# Minibinder swaps against a DUF2958 domain-containing protein from Acidobacteriota

Target sequence: MQLLTGELRASIPRLYSQEHVRLDERIVHAKFFFPAGNWTWFVTEGEEEDRDYRMFGFVIGFEEEWGYFSLNELESISAHGWTVERDIHFEPGKFADVIESFRKERGL

Starting binder: MKSVRERILDFIKEVKSAKSKEEALEIARRFLREQGVDDDEEVVRDVEEGVEKFAEKGSTVALLLVYLRLMEVVR

Computed backbone of the complex, before any changes:
């Protein structure tokens, strides 16, 4: 599946454009997940970089942390036929609301 | 006794705590020797490249790729 659509590229704010916005108030525009490992990426910023698309967001993986990742990196993940997918049912919203809903769904 | 997964996760934590690229690579080389996979040139290359990418660019996905690679070969 296409992880980053033209609509997402157009709507996601550029890197460093929200430095004065609290992380929990930033809008999450996309959610990616890796089914085989329960990894999740919530994207708040991104921009084109050297034949790639560099993103910033919240990563639930080895631990929960804010950090950088790229489209090429996400597209390179593969294990036993599983790849990273975009949550097509995801609705953009403030990180505080998104993460609360995410944890509630998984904790139930 | 630590499982394969636990040993690899501990290694990942050590790499994330490294103060420099050189320290991170030293941690990786030590881990590969301790797990007995340092004679596999492809594994060594894949692990060192991923660790280096993390140390230079902060890429958490590079460490996921390292984790997946090690899960294939560590016993």
């Amino acid at each position: 599946m296409q992880l980053l659509t033209g609509e997402l590229r157009a709507s996601i704010p550029r890197l460093y454009s929200q430095e004065h916005v609290r992380l929990d108030e930033r809008i999450v525009h996309a959610k990616f997940f890796f089914p085989a490992g329960n990894w999740t990426w919530f994207v708040t910023e991104g921009e084109e970089e050297d034949r790639d698309y560099r993103m910033f967001g919240f990563v639930i993986g080895f631990e929960e942390e804010w950090g950088y990742f790229s489209l090429n990196e996400l597209e390179s993940i593969s294990a036993h036929g599983w790849t990273v997918e975009r949550d097509i049912h995801f609705e953009p919203g403030k990180f505080a609301d998104v993460i609360e809903s995410f944890r509630k769904e998984r904790g139930l | 006794m630590k499982s394969v997964r636990e040993r690899i996760l501990d290694f990942i934590k050590e790499v994330k705590s490294a103060k420099s690229k050189e320290e991170a690579l030293e941690i990786a080389r030590r881990f590969l020797r301790e797990q007995g996979v340092d004679d596999d040139e492809e594994v060594v290359r894949d692990v060192e490249e991923g660790v280096e990418k993390f140390a230079e660019k902060g890429s958490t996905v590079a460490l996921l790729l390292v984790y997946l690679r090690l899960m294939e070969v560590v016993r």

All complexes here are modelled, so structures and binding outcomes alike are predictions, not measurements.

## Trial 1: Lys53Leu + Ser59Arg + Thr60Tyr

In the starting binder, the first incumbent, Lys53 forms a salt bridge with target Glu73 and loop residue Ser59 hydrogen-bonds to it. Thr60, in helix 4, grazes the surface around target Trp39. The variant comes out behind in the prediction. It has no reliable placement, possibly because both links to Glu73 are disturbed.

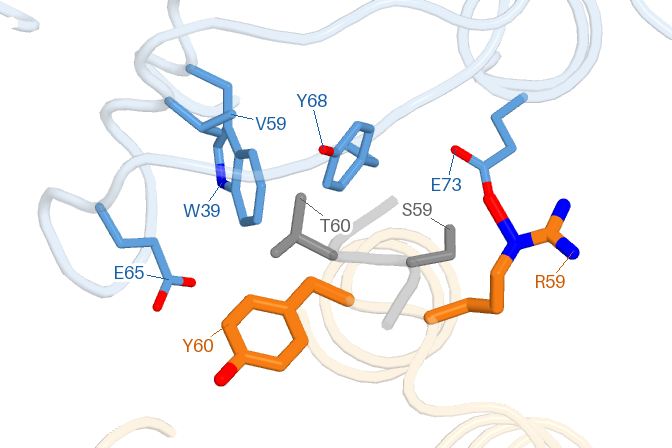
Thr60Tyr and Ser59Arg near target Trp39, Glu65 and Glu73, with old side chains gray, new ones orange and target residues blue. Only one of the repeated predictions is pictured each time, with dashes for its possible hydrogen bonds; the text follows the consensus of the predictions, so the two can differ.

## Trial 2: Lys16Arg + Lys57Arg

Lys16, in binder helix 1, pairs with target Glu63 and Glu65; Lys57, in helix 3, brushes target Arg54. These swaps are predicted to be helpful and enter the incumbent. Arg16 keeps the Glu65 bridge and rests against Glu63, while Arg57 makes no lasting contact. Binder Thr60 and Leu68 now pack on target Trp39 and Phe34, respectively, suggesting that helix 4 seats better.

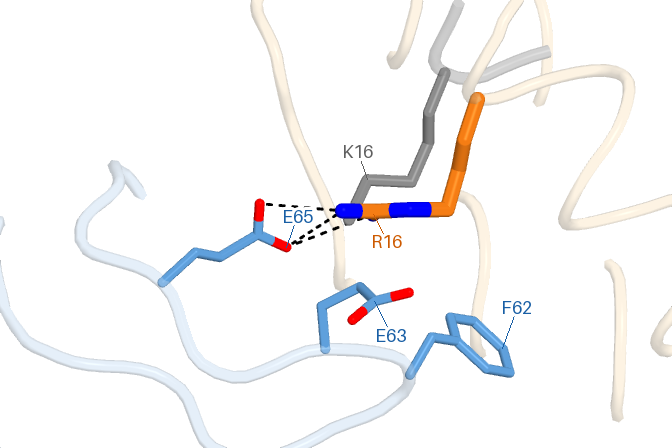
Lys16Arg beside target Phe62, Glu63 and Glu65.

## Trial 3: Thr60Lys + Val61Ile + Leu64Trp

Binder Thr60 and Leu64 lie against target Trp39, and Val61 and Leu64 against target Trp41 and Ile77. The set is predicted to be very damaging. No dependable pose emerges; the larger side chains may overfill this hydrophobic patch.

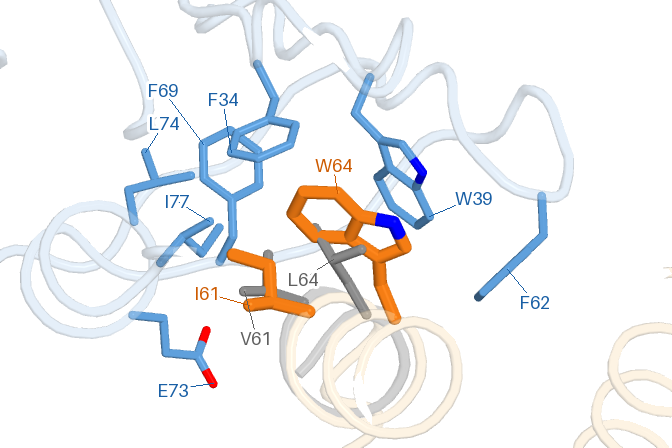
Val61Ile and Leu64Trp near target Phe34, Trp39 and Ile77.

## Trial 4: Arg16Gln + Arg57Lys + Leu68Met

Binder Arg16 bridges to target Glu65, Arg57 is free, and Leu68 in helix 4 packs on target Phe34 and Ala79. The variant falls far behind in the prediction. All three new residues only skim the target. Neutral glutamine cannot form the salt bridge, a plausible cause.

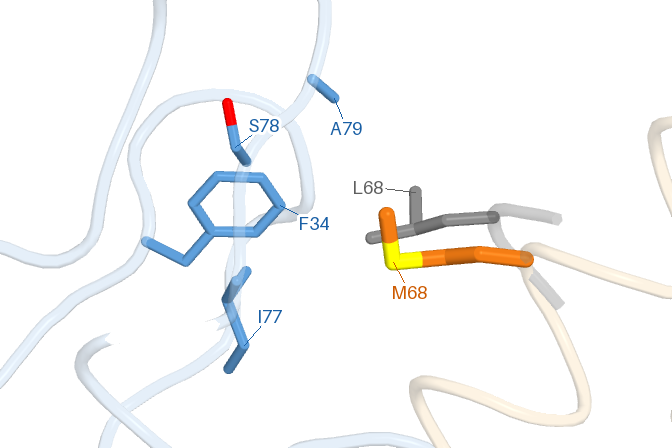
Leu68Met near target Phe34, Ser78 and Ala79.

## Trial 5: Glu41Pro + Thr60Arg + Leu68Met

Glu41, in binder helix 3, has no stable target contact. Thr60 rests on target Trp39, and Leu68 on target Phe34 and Ala79. The combination is predicted to be advantageous and becomes the incumbent.

Arg60 packs on Trp39, forms a salt bridge with target Glu65 and hydrogen-bonds to the backbone of target Tyr68. Met68 keeps leucine's partners, Pro41 stays off the interface, and binder Val61 loses target Trp41. Arginine's long stem and charged tip seem to suit an aromatic ring beside an acid, though no swap is isolated.

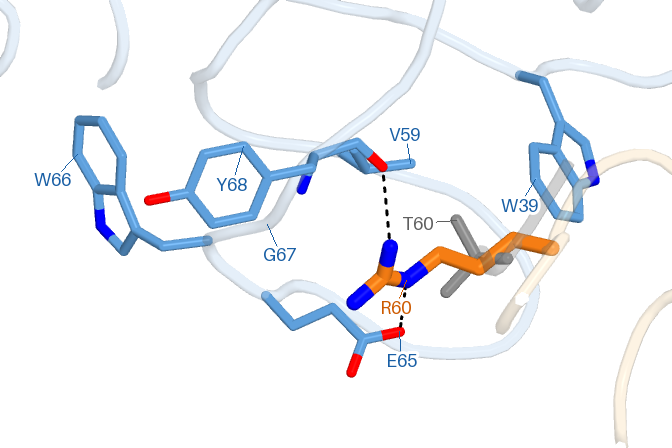
Thr60Arg among target Trp39, Glu65 and Tyr68.

## Trial 6: Arg60Tyr + Leu64Val

Binder Arg60 links target Trp39, Glu65 and Tyr68, while Leu64 now sits against target Phe34, Trp39 and Ile77. The prediction puts this pair well behind. Tyr60 hydrogen-bonds to Trp39 and packs nearby but loses the salt bridge and backbone bond. The shorter Val64 touches Trp39 and target Phe62, giving up Phe34 and Ile77. Either loss could matter.

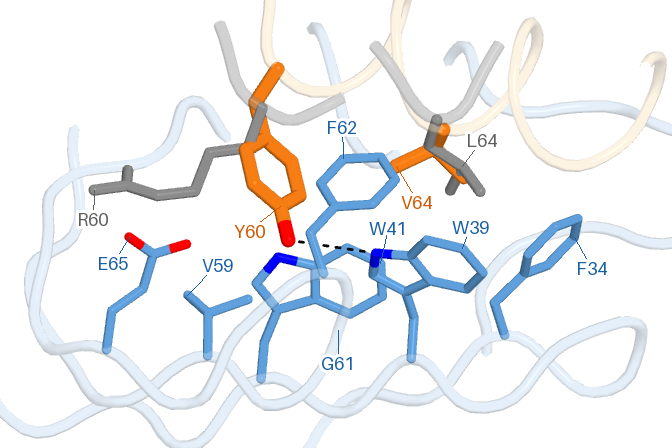
Arg60Tyr and Leu64Val near target Phe34, Trp39, Phe62 and Glu65.

## Trial 7: Leu9Tyr + Ser59Asp + Leu65Thr

Leu9, in binder helix 1, packs on target Phe62. Ser59 bonds to target Glu73, and Leu65 in helix 4 now only grazes target Ile77. The swaps are predicted to be strongly harmful. The binder's position is uncertain, perhaps because Asp59 and Glu73 repel each other.

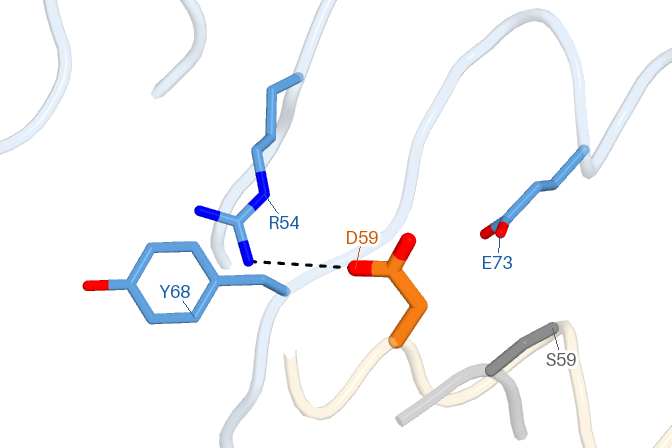
Ser59Asp near target Arg54, Tyr68 and Glu73.

## Trial 8: Ser59Asn + Val61Phe + Met68Phe

Binder Ser59 and Val61 meet target Glu73, Val61 also touches target Ile77, and Met68 covers target Phe34 and Ala79. This variant comes out far behind in the prediction. It lacks a trustworthy pose; rigid rings may not fit where valine and methionine do.

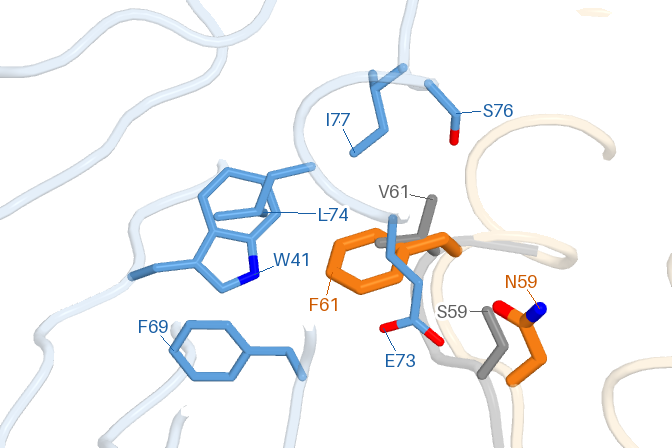
Val61Phe and Ser59Asn near target Trp41, Glu73 and Ile77.

## Trial 9: Arg16Pro + Leu63Phe

Binder Arg16 pairs with target Glu65, and Leu63 in helix 4 leans on target Phe62. Together the swaps are predicted to be highly damaging, and docking becomes unreliable. Proline removes the charge and may also distort helix 1.

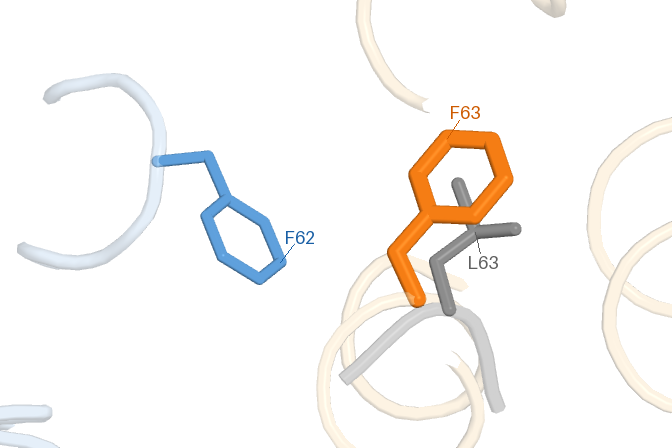
Leu63Phe beside target Phe62.

## Trial 10: Ser59Gln + Leu64Phe + Tyr67His

Binder Ser59 bonds to target Glu73, Leu64 fills the patch around target Trp39, and Tyr67 in helix 4 packs on target Phe62. The predicted harm is large. With no convincing pose, crowding at 59 or 64 and poorer cover of Phe62 by histidine are only candidate causes.

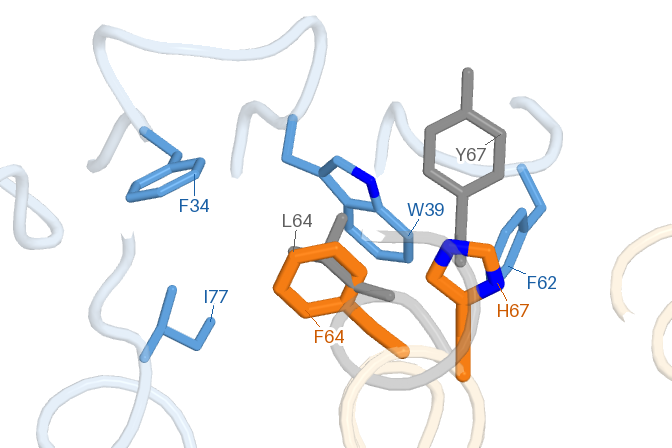
Leu64Phe and Tyr67His near target Phe34, Trp39, Phe62 and Ile77.

## Trial 11: Leu9Lys + Val66Thr + Met68Leu

Binder Leu9 contacts target Phe62, Met68 contacts target Phe34 and Ala79, and Val66 in helix 4 has no steady partner. The variant trails far behind in the prediction. Lys9 leaves Phe62, Thr66 stays free, and Leu68 retains only Ala79. Binder Val61 and Leu64 gain target Trp41, but Arg60 loses its backbone bond. Leucine served at 68 in earlier incumbents, so the charge at 9 is a likelier culprit.

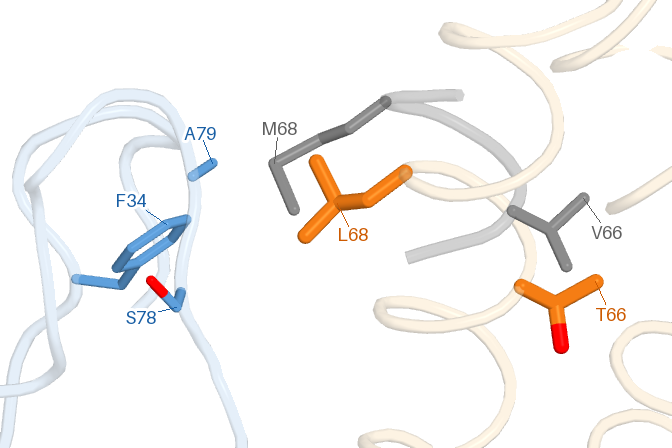
Met68Leu and Val66Thr, with target Phe34, Ser78 and Ala79.

## Trial 12: Arg60Gln + Val66Ala

Binder Arg60 engages target Trp39, Glu65 and Tyr68; Val66 is off the interface. The pair is predicted to be very harmful. Gln60 still packs on Trp39 and hydrogen-bonds to Glu65 and the backbone of target Phe62 and Glu63. Binder Arg57 gains a bridge to target Glu49 but nears the like-charged target Arg54. The new bonds apparently do not replace arginine's, although Ala66 might also loosen the binder's own packing.

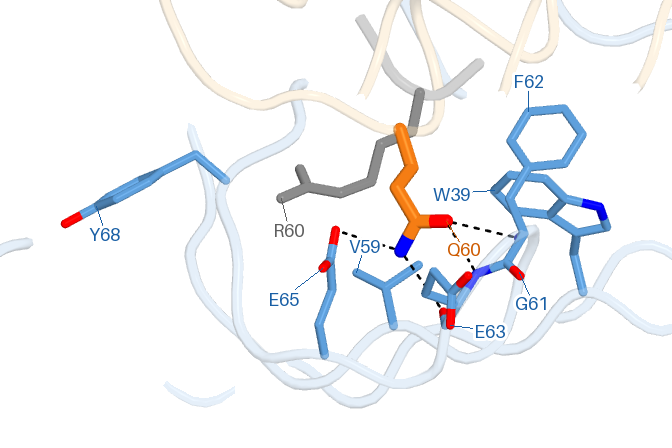
Arg60Gln near target Trp39, Phe62, Glu63 and Glu65.

## Trial 13: Ser59Thr + Met68Gln

Binder Ser59 offers its hydroxyl to target Glu73, and Met68 lies on target Phe34 and Ala79. The prediction leaves this variant a long way behind, without a credible pose. Glutamine may be too polar for that surface, or threonine's branch awkward in the loop.

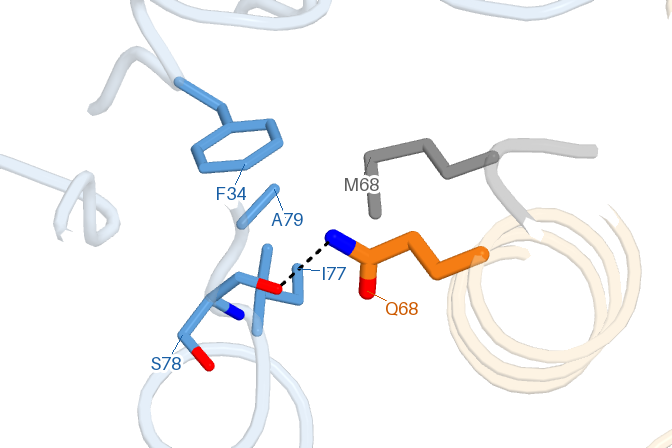
Met68Gln near target Phe34, Ile77 and Ala79.

## Trial 14: Arg16Tyr + Arg60Lys + Leu65Phe

Both binder arginines bridge to target Glu65, while Leu65 brushes target Ile77. These swaps are predicted to be severely damaging. No clear binding mode remains. Tyrosine drops one charge, and lysine probably cannot reproduce arginine's spread of hydrogen bonds.

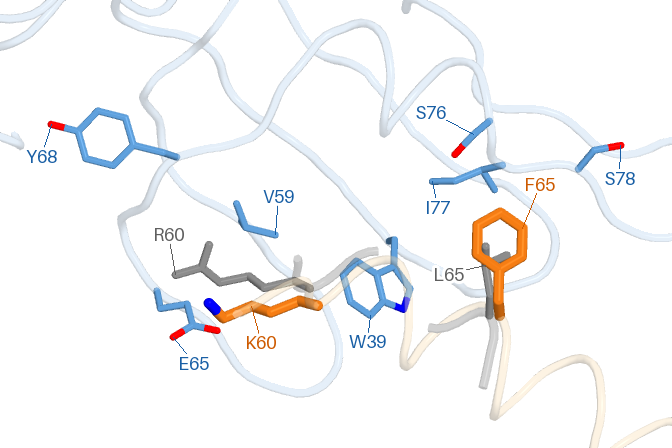
Arg60Lys and Leu65Phe near target Trp39, Glu65 and Ile77.

## Trial 15: Arg60Tyr + Met68Ile

Binder Arg60 holds target Glu65 and the Tyr68 backbone; Met68 reaches target Phe34 and Ala79. The variant again lands far behind in the prediction, with its placement unresolved. Tyr60 is shared with trial 6, which points to the loss of arginine without clearing Ile68.

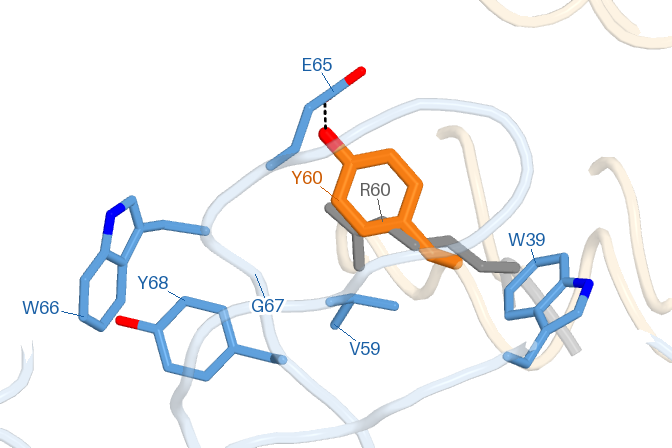
Arg60Tyr among target Trp39, Glu65 and Tyr68.

## Trial 16: Leu9Ile + Leu63Trp + Leu64Trp

Binder Leu9 and Leu63 flank target Phe62, and Leu64 meets target Phe34, Trp39 and Ile77. The set is predicted to do major harm. The complex is poorly defined, as in the other trials with a ring at 63 or 64, suggesting limited room.

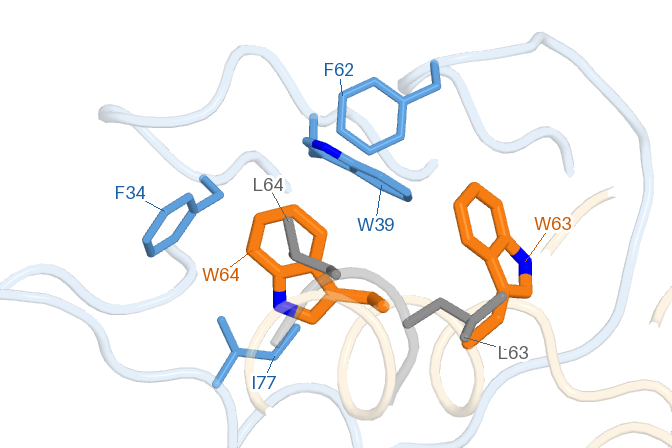
Leu64Trp and Leu63Trp near target Phe34, Trp39 and Phe62.

## Trial 17: Leu9Val + Met68Trp + Glu72Trp

Binder Leu9 touches target Phe62, Met68 touches target Phe34 and Ala79, and Glu72, late in helix 4, grazes target His80. This variant comes out well behind in the prediction and finds no reliable pose. Valine may fall short of Phe62, or the tryptophans may push the helix away.

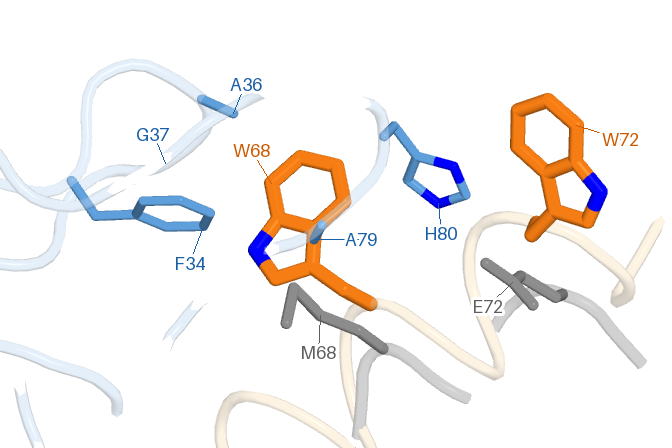
Met68Trp and Glu72Trp near target Phe34, Ala79 and His80.

## Trial 18: Arg60Asp + Val61Ile + Leu64Asp

Binder Arg60 pairs with target Glu65, and Val61 and Leu64 share target Ile77. The swaps are predicted to be heavily damaging. The modelled pose is doubtful; Asp60 would face another acid, and Asp64 would bury a charge against hydrophobic residues.

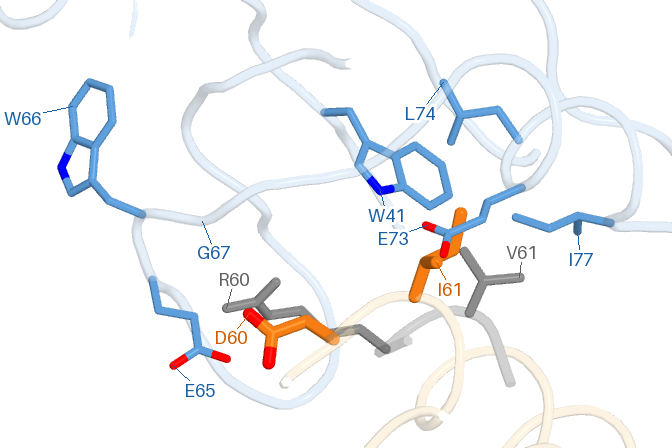
Val61Ile and Arg60Asp near target Glu65, Glu73 and Ile77.

## Trial 19: Arg5Glu + Leu65Asn + Glu72Ala

Arg5, in binder helix 1, has no lasting target contact, while Leu65 and Glu72 only skim target Ile77 and His80, respectively. The variant comes out ahead in the prediction and replaces the incumbent. None of the new residues steadily touches the target, so contacts do not explain the gain.

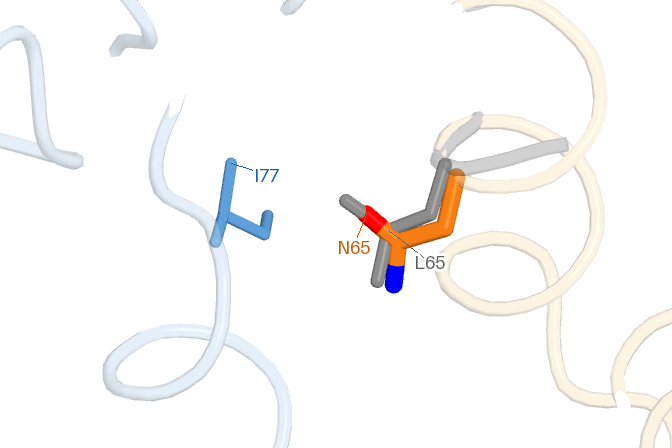
Leu65Asn near target Ile77.

## Final design

The best design, from trial 19, carries Arg5Glu + Lys16Arg + Glu41Pro + Lys57Arg + Thr60Arg + Leu65Asn + Leu68Met + Glu72Ala. It is far ahead of the start in the prediction, with a confidently modelled interface.

Final binder: MKSVEERILDFIKEVRSAKSKEEALEIARRFLREQGVDDDPEVVRDVEEGVEKFAERGSRVALLNVYMRLMAVVR

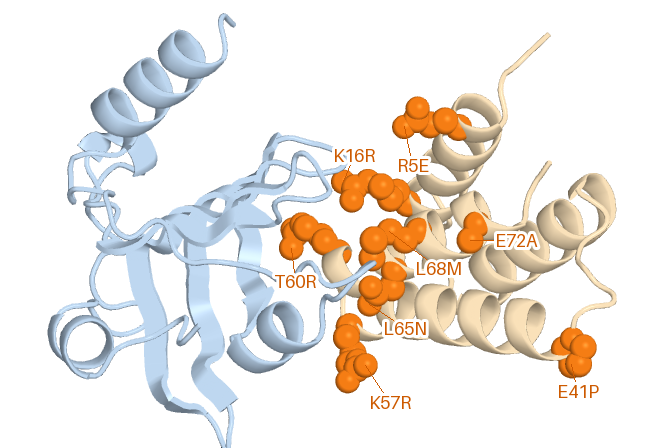
The final complex, with the target pale blue, the binder pale orange and side chains that differ from the start as orange spheres.

## What the target wants

The predictions favor a hydrophobic face of moderate bulk on binder helix 4: Val61 against target Glu73 and Ile77, Leu64 against target Phe34, Trp39 and Ile77, and methionine or leucine at 68 against target Phe34 and Ala79. Binder Leu9, Ile12, Leu63 and Tyr67 gather around target Phe62.

For the acidic edges, they favor arginines at binder 16 and 60 facing target Glu65, with Arg60 also reaching target Trp39 and the Tyr68 backbone. Small, hydrogen-bonding Ser59 suits target Glu73. Binder positions 5, 41, 57, 65 and 72 accept changes.

Since swaps always come in groups, the warnings are inferences. The predictions argue against aromatic rings at binder 60, 61, 63, 64 and 68, acids at 59, 60 and 64, polar residues in the hydrophobic contacts, and replacing Ser59, Arg16 or Arg60.